Scientist: Which surface of the target does this antibody cover?

Colleague: A mostly helical, arginine-rich face of small ribosomal subunit protein bS20 from Chloroflexota. All the structures and binding outcomes here come from computation, with no experimental data behind them.

Scientist: The target sequence is MPNTKKNPSALKVERRDARKAIYRGIVRSSTRTEIKKVRSLIAAGKLTEAEEALRPALSALDKAAEKGVIHKNNAARRKSRLVAALSKAKELS

The starting Fv, numbered sequentially along each chain, is VH: EVKLVESGGGLVQPGGSRKLSCAASGFTIGGSEMAWVRQAPGKGPEWVAFILGVGDSKYYADTVTGRFTISRENAKNTLYLEMSSLRSEDTAMYYCAREVDWDLNSEYEIYWGQGTSVTVSS VL: DVVMTQTPLSLPVSLGDQASISCRSSQSLLDLDDNNSLHWYLQKPGQSPKLLIYKASNRESGVPDRFSGSGSGTDFTLKISRVEAEDLGVYFCSQDYQVPYTFGGGTKLEIK

Predicted starting complex, target first:
């Protein structure tokens, strides 16, 4: 019997997948926001504020990796680069 | 004045083993993101092995997984690629590479060695 | 793995022509830092690949301004406004967004 309305099992899977996609999008967006905050503070020369913003950004990357939203080694690489960027900016100031 | 110099290539029979070295100068290899890239004759380059600066996490292309091992020796400032179970398709020029992304004003750098040739032939 | 598809595979030109090379990725390369993790290389015979454009649109030091990169996400373009003899060779795009990093198949820029 063709089913133009999805059977209950298919609807359950579809709803679960939609919730996972929304959750992953939220985690990615909030992580981007934390990274952008650090980067914009560095670009503005506000290095003390950038240091304060660094900790939440590193935590967001770790949480995103724990949740499988980003690859753990991309998170490690991003954390290393973000710390290095702040250190370089402080040397140049 | 970053320099990368590969060595250890040569002729090897199928199923054999070979260990490549990359001597680094102008920077400290410990903590650096490093990779091996190969290019078979007449073909494009292929990233084959990676080691990250933080955590020393290692990654491999599917074409070499289980057969190649990347490592470094900080005391000698040297990167290695251990190759085993070699096949004719592993015949290539092998390059050591250092990738640097400072993430300041979108800065990015990459450094390559001259390469060392590996030929896998009966 | 992220698949990188370049077109054309071969691009014959006359000196002074404009050239355009396309690179498409199987997934978005827009990284968490709002940079596209897409780089362009030129490989001349007998040499290792040399970086031309990094993060989609930034020229490497010493690269002439006749080279420009554009695009975001999955579609990227390298343009050469006036081809010179030293521009001949094989062009590759490469992504370092996700391990394993991958190259495109290459585009050979050659005299017709």
């Amino acid at each position: 019997m063709p089913n133009t309305k999805k059977n209950p099992s298919a609807l359950k899977v579809e709803r679960r997948d939609a919730r996972k996609a929304i959750y992953r999008g939220i985690v990615r967006s909030s992580t981007r926001t934390e990274i952008k905050k650090v980067r914009s503070l560095i670009a503005a020369g506000k290095l003390t504020e950038a240091e304060e913003a660094l900790r939440p950004a590193l935590s967001a990357l770790d949480k995103a990796a724990e949740k499988g939203v980003i690859h753990k080694n991309n998170a490690a690489r991003r954390k290393s680069r973000l710390v290095a960027a702040l250190s370089k900016a402080k040397e140049l100031s | 004045e970053v320099k990368l110099v590969e060595s250890g290539g040569g002729l090897v029979q199928p199923g054999g083993s070979r260990k490549l070295s990359c001597a680094a100068s102008g920077f400290t290899i410990g903590g650096s993101e490093m990779a091996w890239v190969r290019q078979a004759p007449g073909k494009g380059p292929e990233w084959v092995a990676f080691i990250l600066g933080v955590g020393d996490s290692k990654y491999y292309a599917d074409t070499v997984t289980g057969r190649f091992t990347i490592s470094r020796e900080n005391a000698k400032n040297t990167l290695y690629l251990e190759m085993s179970s070699l096949r004719s398709e592993d015949t290539a020029m092998y390059y050591c590479a250092r990738e640097v992304d400072w993430d300041l004003n979108s800065e990015y750098e990459i450094y390559w060695g001259q390469g060392t040739s590996v030929t896998v032939s009966s | 793995d992220v698949v990188m598809t370049q077109t054309p595979l071969s691009l014959p030109v006359s000196l002074g022509d404009q050239a355009s090379i396309s690179c498409r990725s199987s997934q978005s390369l827009l990284d968490l830092d709002d940079n596209n993790s897409l780089h362009w290389y030129l490989q001349k015979p007998g040499q290792s690949p040399k970086l031309l454009i990094y993060k989609a649109s930034n020229r490497e030091s010493g690269v002439p301004d006749r080279f420009s990169g554009s695009g975001s996400g999955t579609d990227f373009t390298l343009k050469i406004s006036r081809v010179e003899a030293e521009d001949l060779g094989v062009y590759f795009c490469s992504q370092d967004y996700q391990v394993p990093y991958t190259f495109g198949g290459g585009t050979k820029l050659e005299i017709k």

What does the first trial, heavy Glu33Trp/Tyr59His, do?

Colleague: It ranks worse. In the starting design, Glu33 in CDR-H1 forms a salt bridge with target Arg81, and Tyr59 in CDR-H2 rests against target Asn73. The variant has no reliable pose. Losing the acid could hurt, but the mutations can't be judged separately.

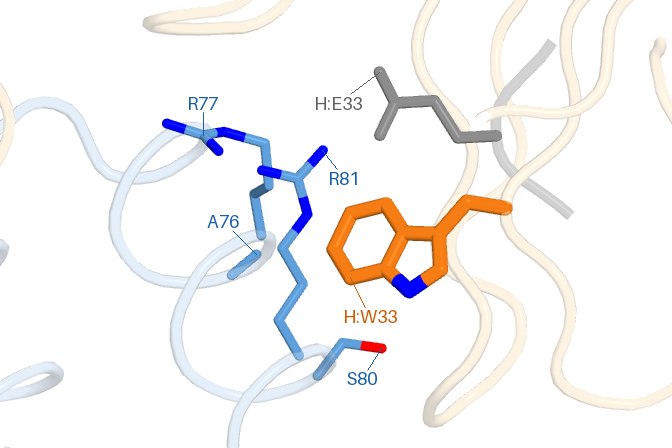
Heavy Glu33Trp near target Arg77 and Arg81, with the old side chain gray, the new one orange and target residues blue. Here and below, any dashes link polar atoms that lie close in one sampled model; the text goes by what most predictions agree on, which may be fewer bonds.

Scientist: And heavy Tyr59Leu alone?

Colleague: That underperforms in silico, and its placement is uncertain. Leucine may be a poor substitute for a broad ring against target Asn73.

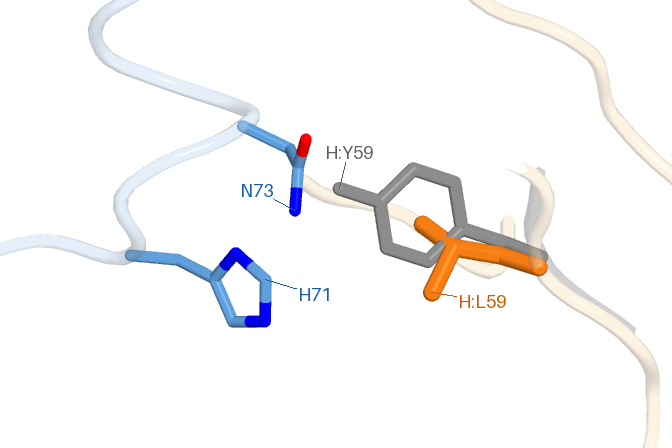
Heavy Tyr59Leu, laid onto the earlier pose, near target His71 and Asn73.

Scientist: What about light Leu32Lys?

Colleague: A predicted loss. Leu32 in CDR-L1 lies against target Arg28, Arg32 and Ile70. The lysine variant doesn't settle into a dependable pose, plausibly because it puts positive charge among arginines.

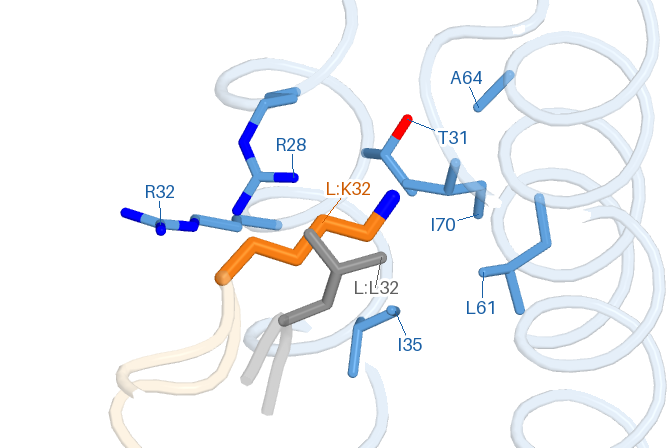
Light Leu32Lys, laid onto the earlier pose, near target Arg28, Arg32 and Ile70.

Scientist: And light Leu32Ile?

Colleague: It ranks better and becomes the working design. Isoleucine keeps target Arg28 and Ile70 and meets Thr31 in place of Arg32. Heavy Asp103 gains a salt bridge to target Arg78 and light Asp31 a backbone hydrogen bond to Arg28, though heavy Trp102 leaves Lys88. Branching nearer the backbone may seat the loop better while keeping this position nonpolar.

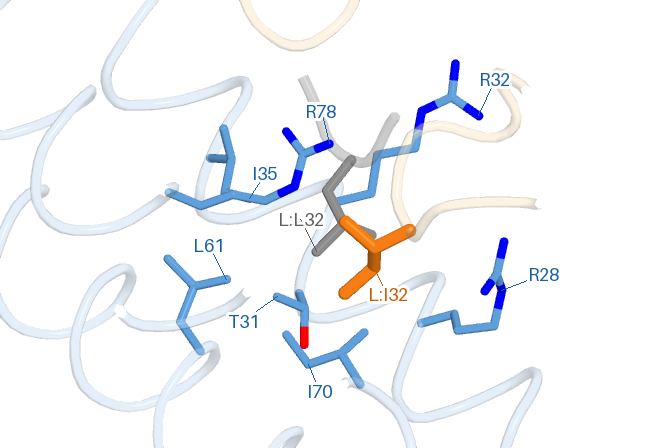
Light Leu32Ile near target Arg28, Thr31 and Ile70.

Scientist: How does heavy Leu52Arg/light Tyr101Asp fare?

Colleague: It is a far poorer predicted binder. Heavy Leu52 in CDR-H2 sits against target Ala76, Arg77 and Ser80, and light Tyr101 in CDR-L3 also leans on Arg77. No trustworthy pose emerges. An added arginine could repel target Arg77, but this pair doesn't isolate the cause.

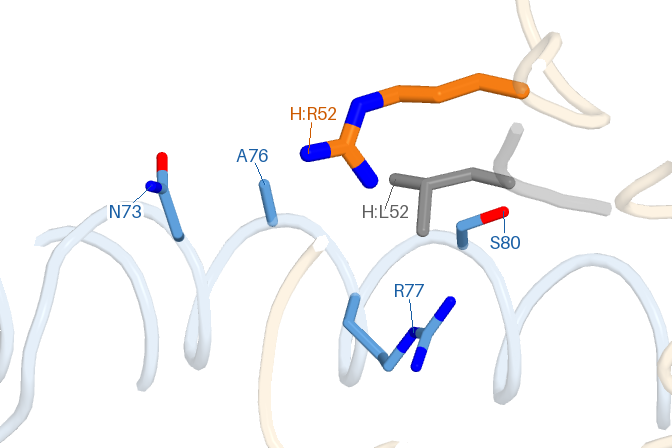
Heavy Leu52Arg near target Ala76, Arg77 and Ser80.

Scientist: What happens with light Tyr97Gln?

Colleague: It ranks worse. This CDR-L3 position keeps its backbone hydrogen bond to target Asn74 and adds one to Arg77. Light Gln98 also reaches target Asn73 and Asn74, and heavy Trp102 regains Lys88. However, heavy Glu33 loses its packing with target Arg81, and heavy Leu52 with Arg77. Those losses may outweigh the additions.

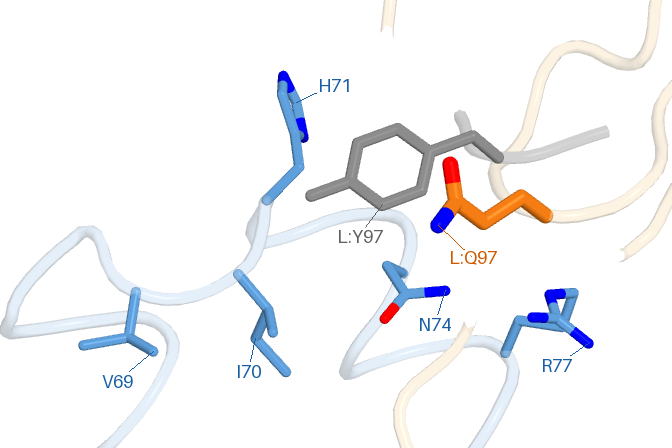
Light Tyr97Gln near target Asn74 and Arg77.

Scientist: And heavy Tyr59Arg/light Tyr101Leu?

Colleague: The pair underperforms in silico. Heavy Arg59 hydrogen-bonds to target Asn73 where tyrosine packed. Light Leu101 gives up the contact with target Arg77 and finds no stable replacement, and heavy Leu52 loses Ser80. Both the lost packing and the extra positive charge could contribute.

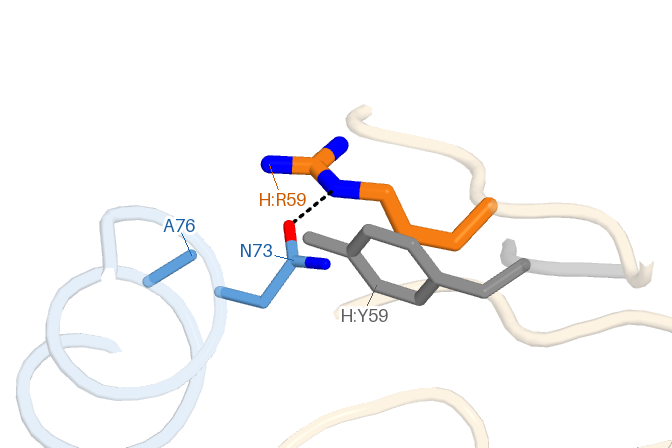
Heavy Tyr59Arg near target Asn73 and Ala76.

Scientist: What does heavy Asp103Glu/light Asp33Met give?

Colleague: A predicted gain, so both mutations join the working design. In CDR-H3, Asp103 touched target Arg39 and paired with Arg78. The longer glutamate forms salt bridges with both and also lies against Arg81. In CDR-L1, Met33 trades the aspartate's bridge to target Arg78 for packing along Arg32, Ile35 and Lys36. Light Asp31 loses a hydrogen bond to target Asn74.

Scientist: Why might removing an acid be tolerable on such a basic surface?

Colleague: Arginine and lysine have long hydrocarbon stems that suit a flexible methionine, and target Arg78 still has heavy Glu103 as a partner. The credit belongs to the pair, though.

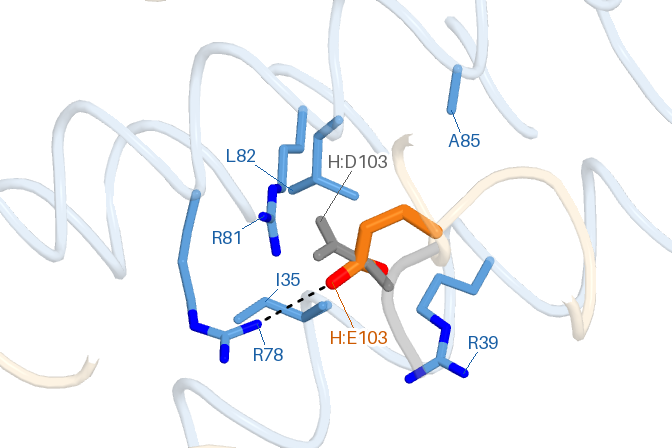
Heavy Asp103Glu, with the old binder laid onto the new pose, near target Arg39, Arg78 and Arg81.

Scientist: What about heavy Glu33Pro/Glu99Gly?

Colleague: A large predicted loss. In the working design, Glu33 bridges target Arg77 and Arg81, and Glu99 in CDR-H3 also pairs with Arg77. The variant can't be placed with confidence. Removing both acids probably leaves those arginines short of partners, and proline and glycine may also disturb the backbone.

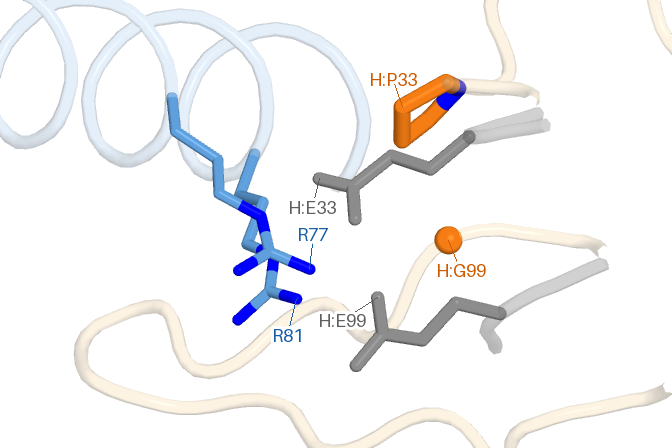
Heavy Glu33Pro/Glu99Gly, laid onto the earlier pose, near target Arg77 and Arg81.

Scientist: And light Met33Asp/Gln98Ile?

Colleague: It ranks far worse. Asp33 recovers the salt bridge to target Arg78 but gives up methionine's contacts with Arg32, Ile35 and Lys36. In CDR-L3, Gln98 rested on target His71, while Ile98 makes no lasting contact. The restored bridge apparently doesn't make up for the lost packing.

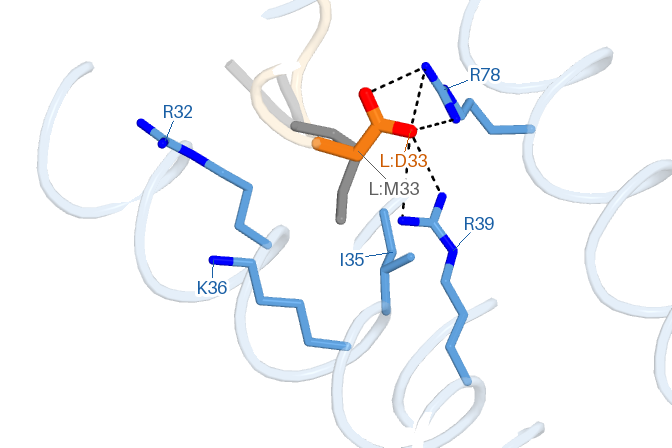
Light Met33Asp near target Arg32, Ile35, Lys36 and Arg78.

Scientist: How about heavy Ser57Glu/light Gln98Ile?

Colleague: This outperforms the working design in silico, and both mutations carry forward. In CDR-H2, Ser57 had no stable contact, and Glu57 only grazes target Ala76, though its charge may suit the basic surface. Light Ile98 keeps glutamine's contact with target His71. Heavy Glu103 gains a bridge to target Arg81, and light Tyr97 swaps its backbone bond to Asn74 for packing with His71 and Asn74. Since Ile98 is tolerated here, Met33Asp is the likelier cause of the previous loss.

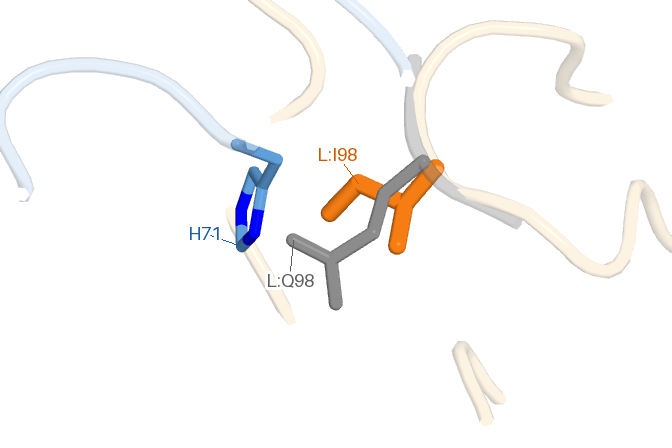
Light Gln98Ile near target His71.

Scientist: What comes of heavy Tyr59Phe/light Ile32Lys?

Colleague: It underperforms by a wide margin in silico, with no reliable pose. Heavy Tyr59 contacted target Asn73, while light Ile32 nestled against Arg28, Thr31, Ile70 and Arg78, with a backbone bond to Arg32. Lysine already ranked worse there alone, so I suspect it again, but the missing tyrosine hydroxyl could matter too.

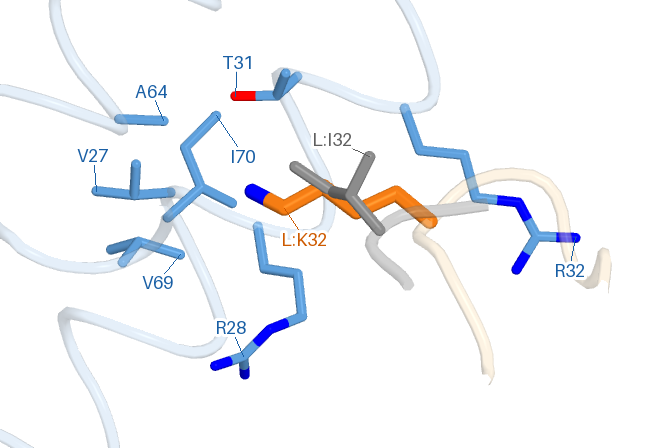
Light Ile32Lys near target Arg28, Thr31, Arg32 and Ile70.

Scientist: And light Tyr97Leu/Tyr101Asp?

Colleague: It is a better predicted binder and becomes the working design. Leu97 keeps target Asn74, drops His71 and adds a backbone hydrogen bond to Arg78. Asp101 replaces tyrosine's hydrogen bond to target Arg77 with a salt bridge, a natural match of charges. Heavy Glu99 gains a bridge to target Arg81, and heavy Trp102 settles against Ala84 and Lys88. In exchange, light Asp31 loses its bridge to target Arg78, light Ile32 leaves Ile70, and heavy Glu33 stops packing against Arg77.

Neither mutation is isolated, but Asp101 fits here, which points to heavy Leu52Arg as the trouble in their earlier pairing.

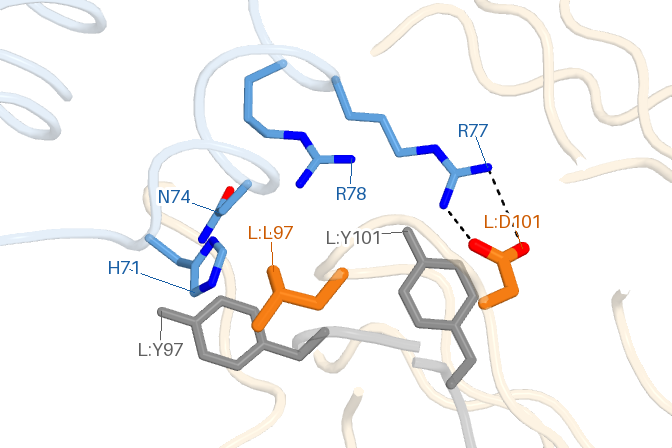
Light Tyr97Leu/Tyr101Asp near target His71, Asn74, Arg77 and Arg78.

Scientist: What does heavy Leu104Met/light Asp34Ile do?

Colleague: It brings a predicted loss. In CDR-H3, Met104 keeps leucine's packing with target Arg39 and Ala85 but loses Ile42 and the backbone bond to Arg39. In CDR-L1, Ile34 merely touches target Arg32, where aspartate bridged Arg28 and Arg32. Light Asp31 and Ile32 regain target Arg78, but light Leu97 loses its bond to it, and heavy Glu99 its bridge to Arg81. Either mutation could be responsible.

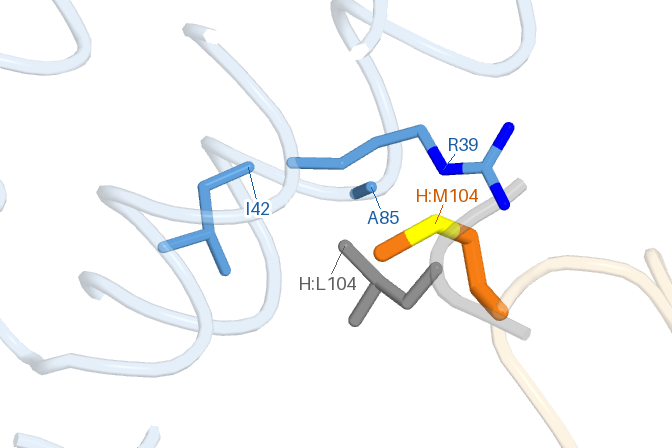
Heavy Leu104Met near target Arg39, Ile42 and Ala85.

Scientist: And heavy Tyr59Trp/Tyr108Phe?

Colleague: It ranks about the same, so the working design stays. Trp59 keeps the contact with target Asn73, adds a hydrogen bond to it and reaches Ala76. In CDR-H3, Tyr108 only brushed target Arg81, and Phe108 has no persistent contact. The effects may be small or may cancel.

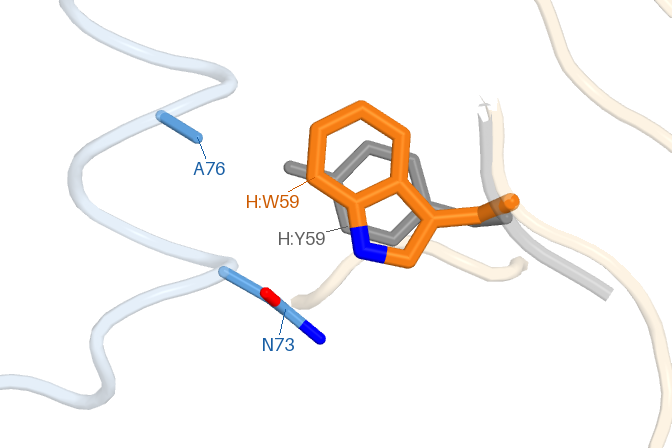
Heavy Tyr59Trp near target Asn73 and Ala76.

Scientist: Which design is best overall?

Colleague: The one with heavy Ser57Glu/Asp103Glu and light Leu32Ile/Asp33Met/Tyr97Leu/Gln98Ile/Tyr101Asp. It ranks far better than the start, and its interface is confidently predicted.

Its sequence is VH: EVKLVESGGGLVQPGGSRKLSCAASGFTIGGSEMAWVRQAPGKGPEWVAFILGVGDEKYYADTVTGRFTISRENAKNTLYLEMSSLRSEDTAMYYCAREVDWELNSEYEIYWGQGTSVTVSS VL: DVVMTQTPLSLPVSLGDQASISCRSSQSLLDIMDNNSLHWYLQKPGQSPKLLIYKASNRESGVPDRFSGSGSGTDFTLKISRVEAEDLGVYFCSQDLIVPDTFGGGTKLEIK

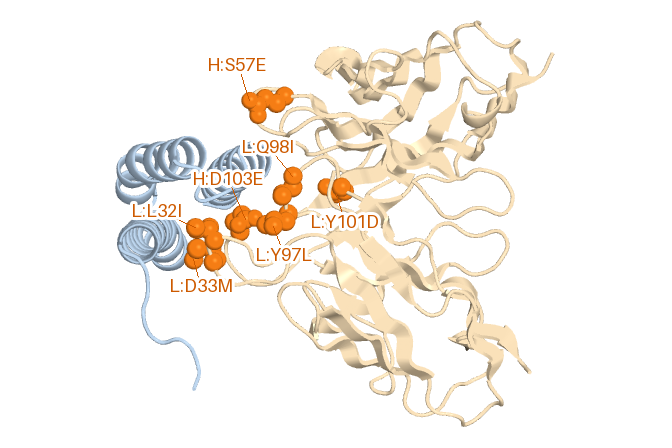
The whole final complex, with the target pale blue, the binder pale orange and side chains that differ from the start as orange spheres.

Scientist: So what does this target want from a binder?

Colleague: The predictions favor acids placed where they reach its arginines. Heavy Glu33, Glu99 and Asp101, with light Asp96 and Asp101, surround target Arg77 and Arg81. Heavy Glu103 pairs with target Arg78, and light Asp34 with Arg28 and Arg32.

Between those charges, they favor nonpolar packing: light Ile32 against target Arg28 and Thr31, light Met33 along Arg32, Ile35 and Lys36, heavy Leu52 at Ala76 and Ser80, and heavy Trp102 and Leu104 across Ile42, Ala84, Ala85 and Lys88. Near target Asn73, heavy position 59 appears to suit tyrosine or tryptophan.

They disfavor lysine at light 32, leucine at heavy 59 and glutamine at light 97. With less certainty, since these mutations come in pairs, they argue against arginine at heavy 52, stripping acids from around target Arg77 and Arg81, and trading the packing of light Met33 for a salt bridge.